The binder covered a surface of the KH type-2 domain-containing protein from a Candidatus Lokiarchaeota archaeon where a lysine-rich strand lay beside a helix. The first strand of the 80-residue minibinder paired with that target strand, and its second helix rested against the target helix and a nearby loop. All structures and changes in binding described here were computational predictions, unconfirmed by experiment.

Target sequence: MTDNIFLSQKIRIKKKYTNKELNLYQYFHNKTKFIPDYLVVLNQFIFIFINNAIYFEVKLYLNSIRKQLEKKVIMIRAENTLIKLLFSFFPDPYIHDIKIEIDEKNGKKIKIITIYFLSFEERGIAIGRQGAYIKAVNEIFEKYIIYEKKDLPITLKCKLINL

Starting binder sequence: MSDDEILEAIREMAKEFQEFIRDNPSTKSEVREAFPFFILIISKYGSSLSGTVNITIVFDDDDDDYELRLIISFYDDDDR

Co-folded model of the target and the binder:
């Protein structure tokens, strides 16, 4: 199925550091003695991309970091394929299925990646309060991800199964 | 250190990293592994800059075309 080929494609993260990210980078290293692969500040979130080899060691510091920072700190595994990176953004809820559809809006085609969950509670975790989390994740995939095989603009959605 | 002295140090470190990239064209993993340490060093210098100085570092690690760009602007970081 073409969905599997598209989802397994390689991706890269655009690495752009402004003063905000640089200050957090220094803070993170001073606090943990580890070095993140990348850091990005988006709205109320700080996304920290961590190499798989040190992810769980860094995770031990997460509560302490969250107490000291005003923004919501999210640790993401630094993956290099689209499907693995998608899973890394949703570590808590069980992802039941992922489907790709092409839709048309104002005469322009878009590619929708729909992530399916089994319960209202799990979908709620995935989208965050007032949908703020999925909005930030969409911004990352729109602005910060370089795709090997991108042919259309991409939008992520979270839905309940069956329906 | 003054903002000018800090910026000169940052420019020199960026130049050294650009030379490292140029001198090691066949060793992508070494450059990729070194980049976080470069950012760490820059972050230590940048934390002393006044709020009117903005630094943007862009690193593109495309397969064969590693590129490091250092962008310095004043008074407005107009982030888009």
């Amino acid at each position: 199925m073409t969905d599997n080929i598209f989802l397994s494609q390689k991706i890269r993260i655009k690495k752009k550091y402004t003063n905000k990210e640089l200050n957090l980078y220094q803070y993170f290293h001073n606090k943990t003695k580890f070095i993140p692969d990348y850091l990005v500040v988006l709205n109320q979130f700080i996304f920290i991309f961590i190499n798989n080899a040190i992810y769980f060691e860094v995770k031990l510091y997460l509560n302490s970091i969250r107490k000291q920072l005003e923004k919501k700190v999210i640790m993401i595994r630094a993956e290099n394929t689209l499907i693995k990176l998608l899973f890394s953004f949703f570590p808590d809820p069980y992802i039941h299925d992922i489907k790709i559809e092409i839709d048309e809006k104002n005469g322009k085609k878009i590619k929708i990646i729909t992530i399916y969950f089994l319960s209202f509670e799990e979908r709620g975790i995935a989208i965050g309060r007032q949908g703020a989390y999925i909005k930030a994740v969409n911004e990352i995939f729109e602005k910060y991800i370089i795709y090997e095989k991108k042919d259309l603009p991409i939008t992520l959605k979270c839905k309940l199964i069956n329906l | 250190m003054s903002d000018d002295e800090i910026l000169e140090a940052i420019r020199e470190m960026a130049k050294e990293f650009q030379e490292f990239i140029r001198d090691n064209p066949s060793t992508k993993s070494e450059v990729r592994e070194a980049f976080p340490f470069f950012i760490l060093i820059i972050s230590k210098y940048g934390s002393s800059l006044s709020g009117t100085v903005n630094i943007t570092i862009v690193f593109d690690d495309d397969d064969d075309d590693y590129e490091l760009r250092l962008i310095i602007s004043f008074y407005d970081d107009d982030d888009r």

The starting binder served as the first parent sequence, the best design so far against which each variant was compared. The first design was L40V+F59W. Binder L40, in the helix, had rested on target Y25 and H29, while F59, in the strand, had packed against target K15 and shared a backbone hydrogen bond with it. Predicted binding was greatly reduced. No reliable complex was obtained, so the loss could have come from the shorter valine, the bulkier tryptophan or both.

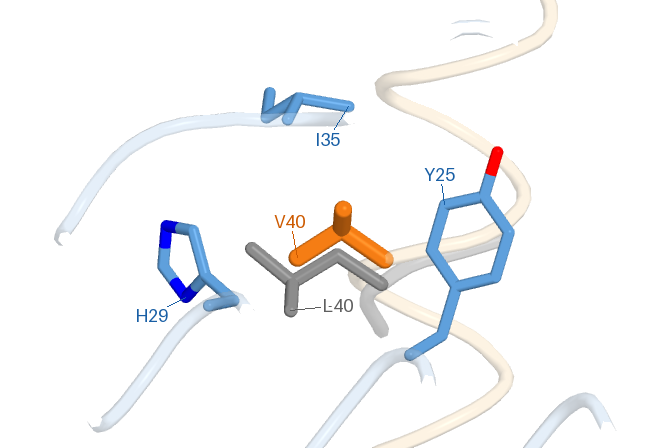
L40V is shown with target Y25, H29 and I35, with the old side chain in gray, the new one in orange and target residues in blue. In every panel, a dashed line is a polar contact in that particular model; some don't hold up in repeat predictions, and the text doesn't count them.

S47A removed a binder helix hydroxyl at a position that had hydrogen-bonded to target Q26. Predicted binding was essentially unchanged, and the parent sequence was retained. The alanine only grazed target N23 and Q26, while binder D61 gained a backbone hydrogen bond to target R12. The serine's bond apparently contributed little, or its loss was offset.

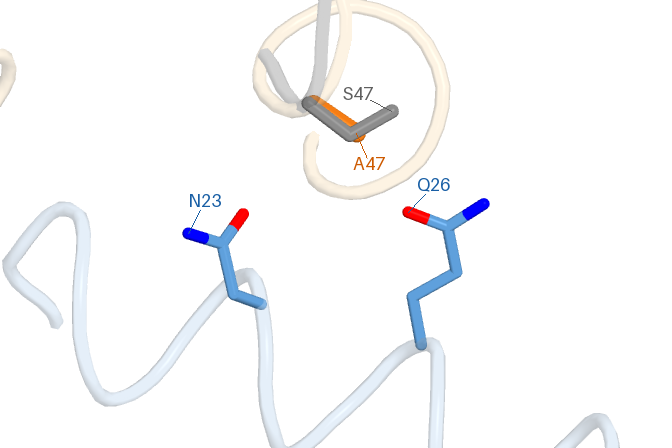
S47A is shown with target N23 and Q26.

L40T changed only the leucine that lay against target Y25 and H29. This sharply reduced predicted binding. The binder could not be placed with confidence. Threonine is shorter, more polar and less suited to a helix than leucine, so it probably covered these rings poorly. Valine shares its branched shape, which suggested that L40V could have harmed the first design too.

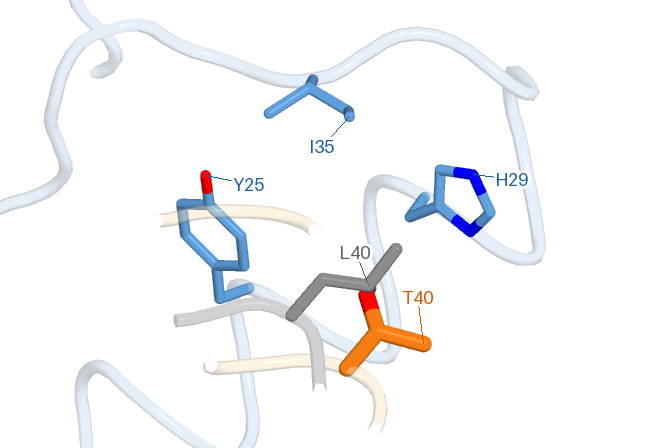
L40T is overlaid on the parent's pose beside target Y25, H29 and I35.

I57W altered a binder strand residue whose backbone had paired with that of target Y17. Predicted binding was much reduced, and no dependable bound arrangement emerged. Tryptophan can make the same backbone bonds, so a plausible explanation was that its large ring did not fit where the strands met.

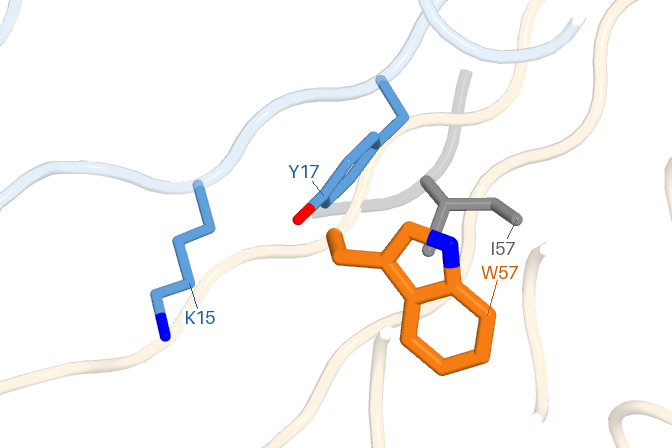
I57W is overlaid on the parent's pose beside target K15 and Y17.

I42A+K44R changed two binder helix residues: I42 had packed against target L22, and K44 had lightly brushed target Q26. The pair greatly reduced predicted binding and left the binder's placement uncertain. Losing the isoleucine's hydrophobic bulk seemed a more drastic change than exchanging two positive residues, but neither mutation was tested alone.

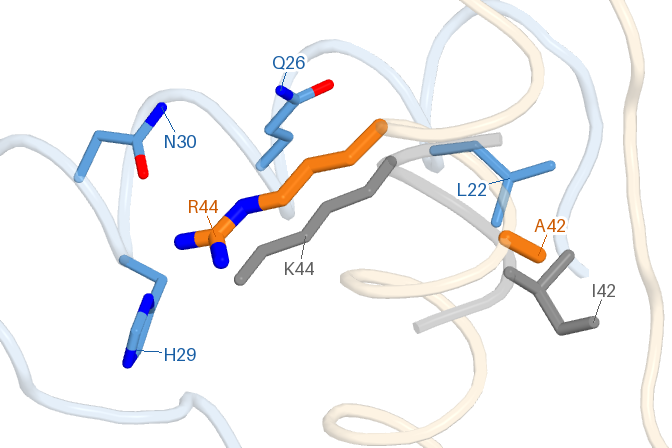
I42A+K44R is overlaid on the parent's pose beside target L22, Q26, H29 and N30.

In P36V+I55L, the old proline had touched target I35 and hydrogen-bonded through its backbone to target Y25. The old isoleucine had touched target L22 and made a backbone hydrogen bond to target N19. There was a large reduction in predicted binding. Without a trustworthy model of the complex, altered helix geometry could not be distinguished from a poorer fit in the strand.

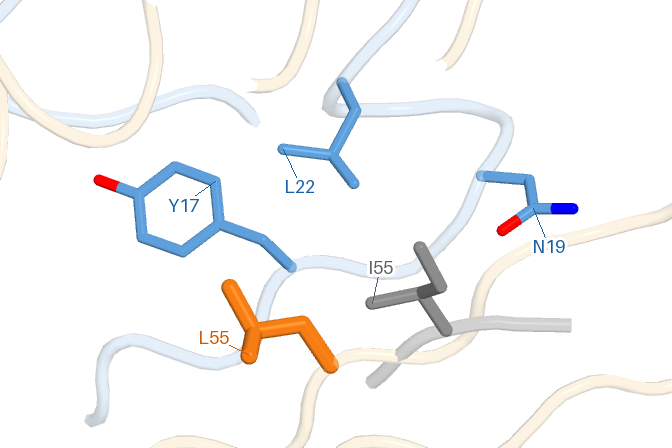
I55L is overlaid on the parent's pose beside target Y17, N19 and L22.

G46Q added a side chain at a binder helix position that had made no consistent contact with the target. Predicted binding improved, and this design became the parent sequence. The glutamine lay against target N19 and L22 and hydrogen-bonded to N23, while binder D61 gained a backbone hydrogen bond to target R12. Glutamine probably filled an empty space, offering its methylene groups to the leucine and its amide to the asparagines. Replacing glycine may also have steadied the helix.

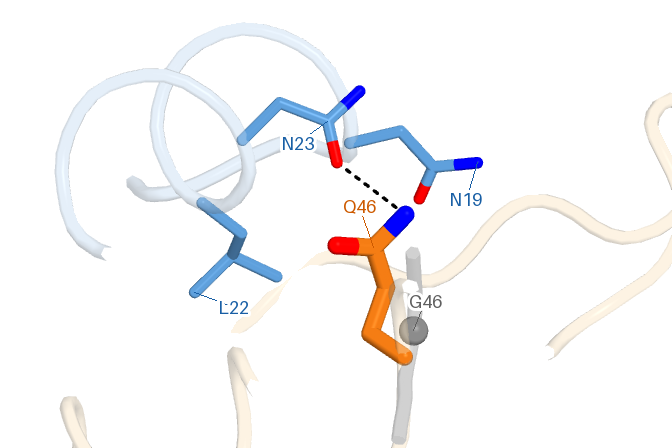
G46Q is shown with target N19, L22 and N23.

F59I replaced the binder phenylalanine that had both packed against target K15 and paired with its backbone. Relative to the G46Q parent sequence, predicted binding was reduced. Isoleucine preserved the backbone bond but lost the packing, suggesting that the ring suited the lysine's long hydrocarbon stem better.

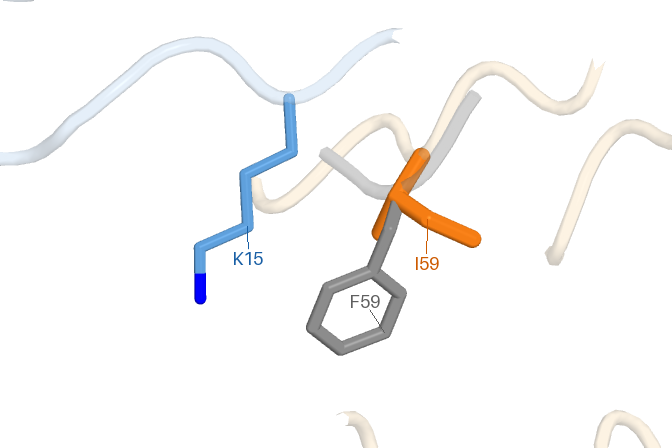
F59I is shown with target K15.

I39Y+V58D combined a helix mutation with a strand mutation. Binder I39 had sat against target Y17 and Y25, whereas V58 had only skimmed target K15 and K16. Predicted binding was strongly reduced, with no convincing complex to inspect. Tyrosine may have crowded the two target rings, and aspartate generally favors strands less than valine does, but their effects could not be separated.

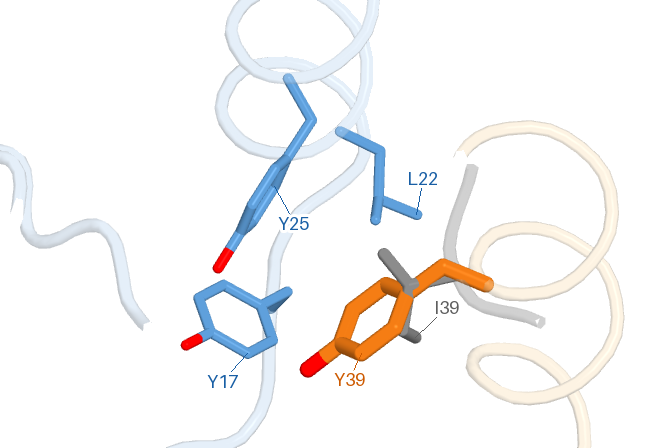
I39Y is shown with target Y17, L22 and Y25.

V58A shortened the same valine, with its light contacts to target K15 and K16. The result was reduced predicted binding. Alanine touched both lysines just as faintly, so the contacts did not explain the loss. Its weaker preference for strands was one possible cause.

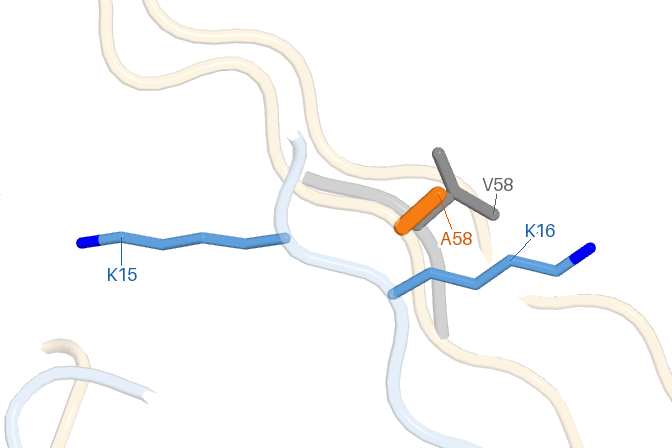
V58A is shown with target K15 and K16.

L40F+Q46W put two aromatic residues into the binder helix. In the parent sequence, L40 had contacted target Y25, H29 and I35, and Q46 had contacted target N19 and L22 while hydrogen-bonding to N23. Together the mutations reduced predicted binding. Phenylalanine kept the leucine's partners, and tryptophan lay against N19, L22 and N23 without the hydrogen bond. Binder D63 also gained a salt bridge to target R12. The missing bond may have mattered, although added bulk at either position could also have been responsible.

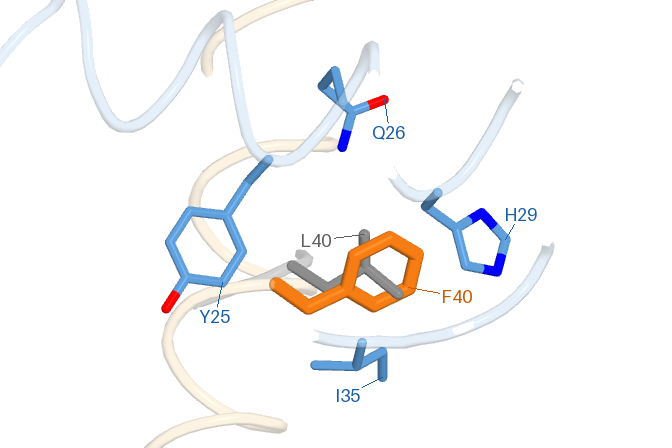
L40F is shown with target Y25, Q26, H29 and I35.

Q46K exchanged the glutamine that reached target N19, L22 and N23 for a positively charged residue. Predicted binding was reduced. Lysine retained only the contact with N19. Like tryptophan, it made no hydrogen bond to N23, supporting the idea that a neutral amide suited this site.

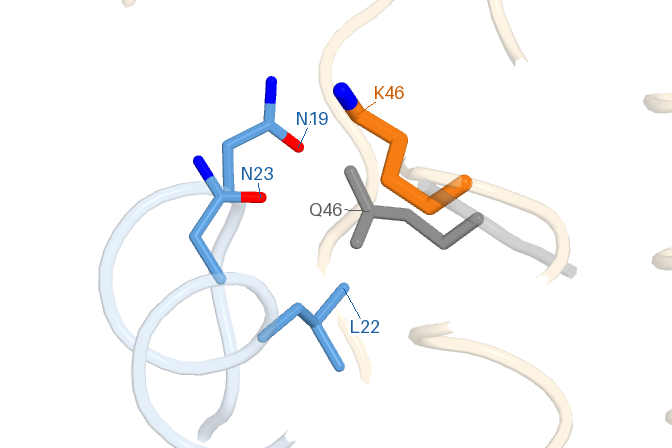
Q46K is shown with target N19, L22 and N23.

P36N+V58E replaced the binder proline that contacted target Y25 and I35 and the valine that grazed target K15 and K16. Predicted binding improved, and both mutations joined G46Q in the parent sequence. N36 kept the backbone hydrogen bond to Y25 and the contact with I35, and E58 settled against K16. Elsewhere, binder F37 lost its packing with target I35, and F59 its packing with target K15, so that ring contact was evidently dispensable here. Glutamate may have complemented the lysines' charge while tolerating a strand better than aspartate or alanine. However, no salt bridge appeared at that position, and neither mutation could be credited alone.

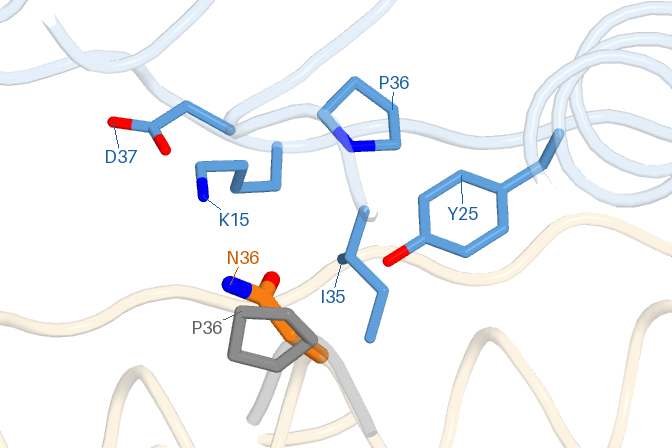
P36N is shown with target K15, Y25, I35, P36 and D37.

S43L enlarged a binder helix residue that had rested against target L22. Predicted binding was greatly reduced. The leucine reached target L22, Y25 and Q26, and binder N54 gained a hydrogen bond to target N19. However, binder F35 lost its packing with target K15, N36 its backbone bond to target Y25, and I39 its packing with target Y17. The larger side chain probably acted as a wedge, shifting the preceding turns of the helix away from the target.

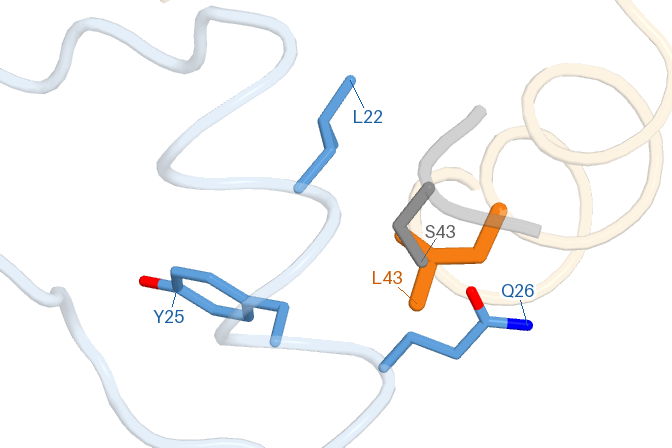
S43L is shown with target L22, Y25 and Q26.

K44Y+D61E changed a binder lysine that by then packed against target Q26 and an aspartate that made a backbone hydrogen bond to target R12. This combination improved predicted binding and was carried forward. Y44 lay against target Q26 and N30 and hydrogen-bonded to H29 and N30, while E61 preserved the bond to R12. The new contacts pointed to the tyrosine, whose ring and hydroxyl could serve this polar patch together, but its contribution was not isolated. Binder V53 lost its backbone hydrogen bond to target N19.

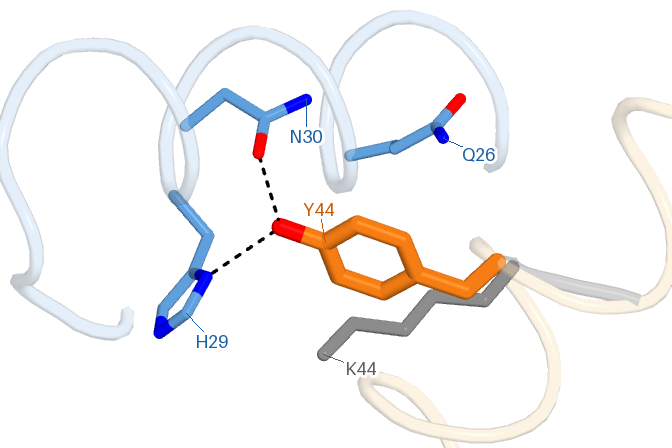
K44Y is shown with target Q26, H29 and N30.

The best design overall was P36N+K44Y+G46Q+V58E+D61E. Its predicted binding was greatly improved over the start, and its interface was modelled with confidence.

Final binder sequence: MSDDEILEAIREMAKEFQEFIRDNPSTKSEVREAFNFFILIISYYQSSLSGTVNITIEFDEDDDDYELRLIISFYDDDDR

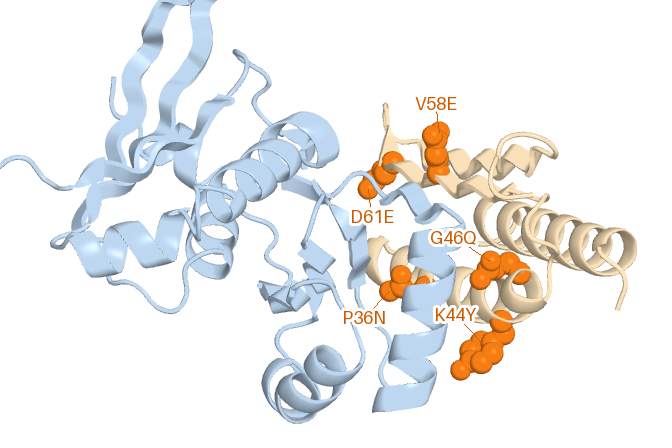
The whole final complex is shown with the target in pale blue, the binder in pale orange and the side chains that differ from the start as orange spheres.

Overall, the predictions favored a binder strand that paired I55, I57 and F59 with the backbones of target N19, Y17 and K15. The best design placed acidic residues along this basic edge, with E58 against target K16 and D60 and E61 at target R12. In the binder helix, the predictions favored hydrophobic F35, I39 and L40 over the patch around target Y17, Y25 and I35, a small serine at 43, and glutamine at 46 for target N19 and N23. Asparagine at 36 and tyrosine at 44, the latter reaching target H29 and N30, were each favored as part of a double mutation. The single changes they argued against were threonine at 40, leucine at 43, lysine at 46, tryptophan at 57, alanine at 58 and isoleucine at 59. In general, they favored adding hydrogen-bonding side chains at the rim of the helix contact while avoiding extra bulk in its center.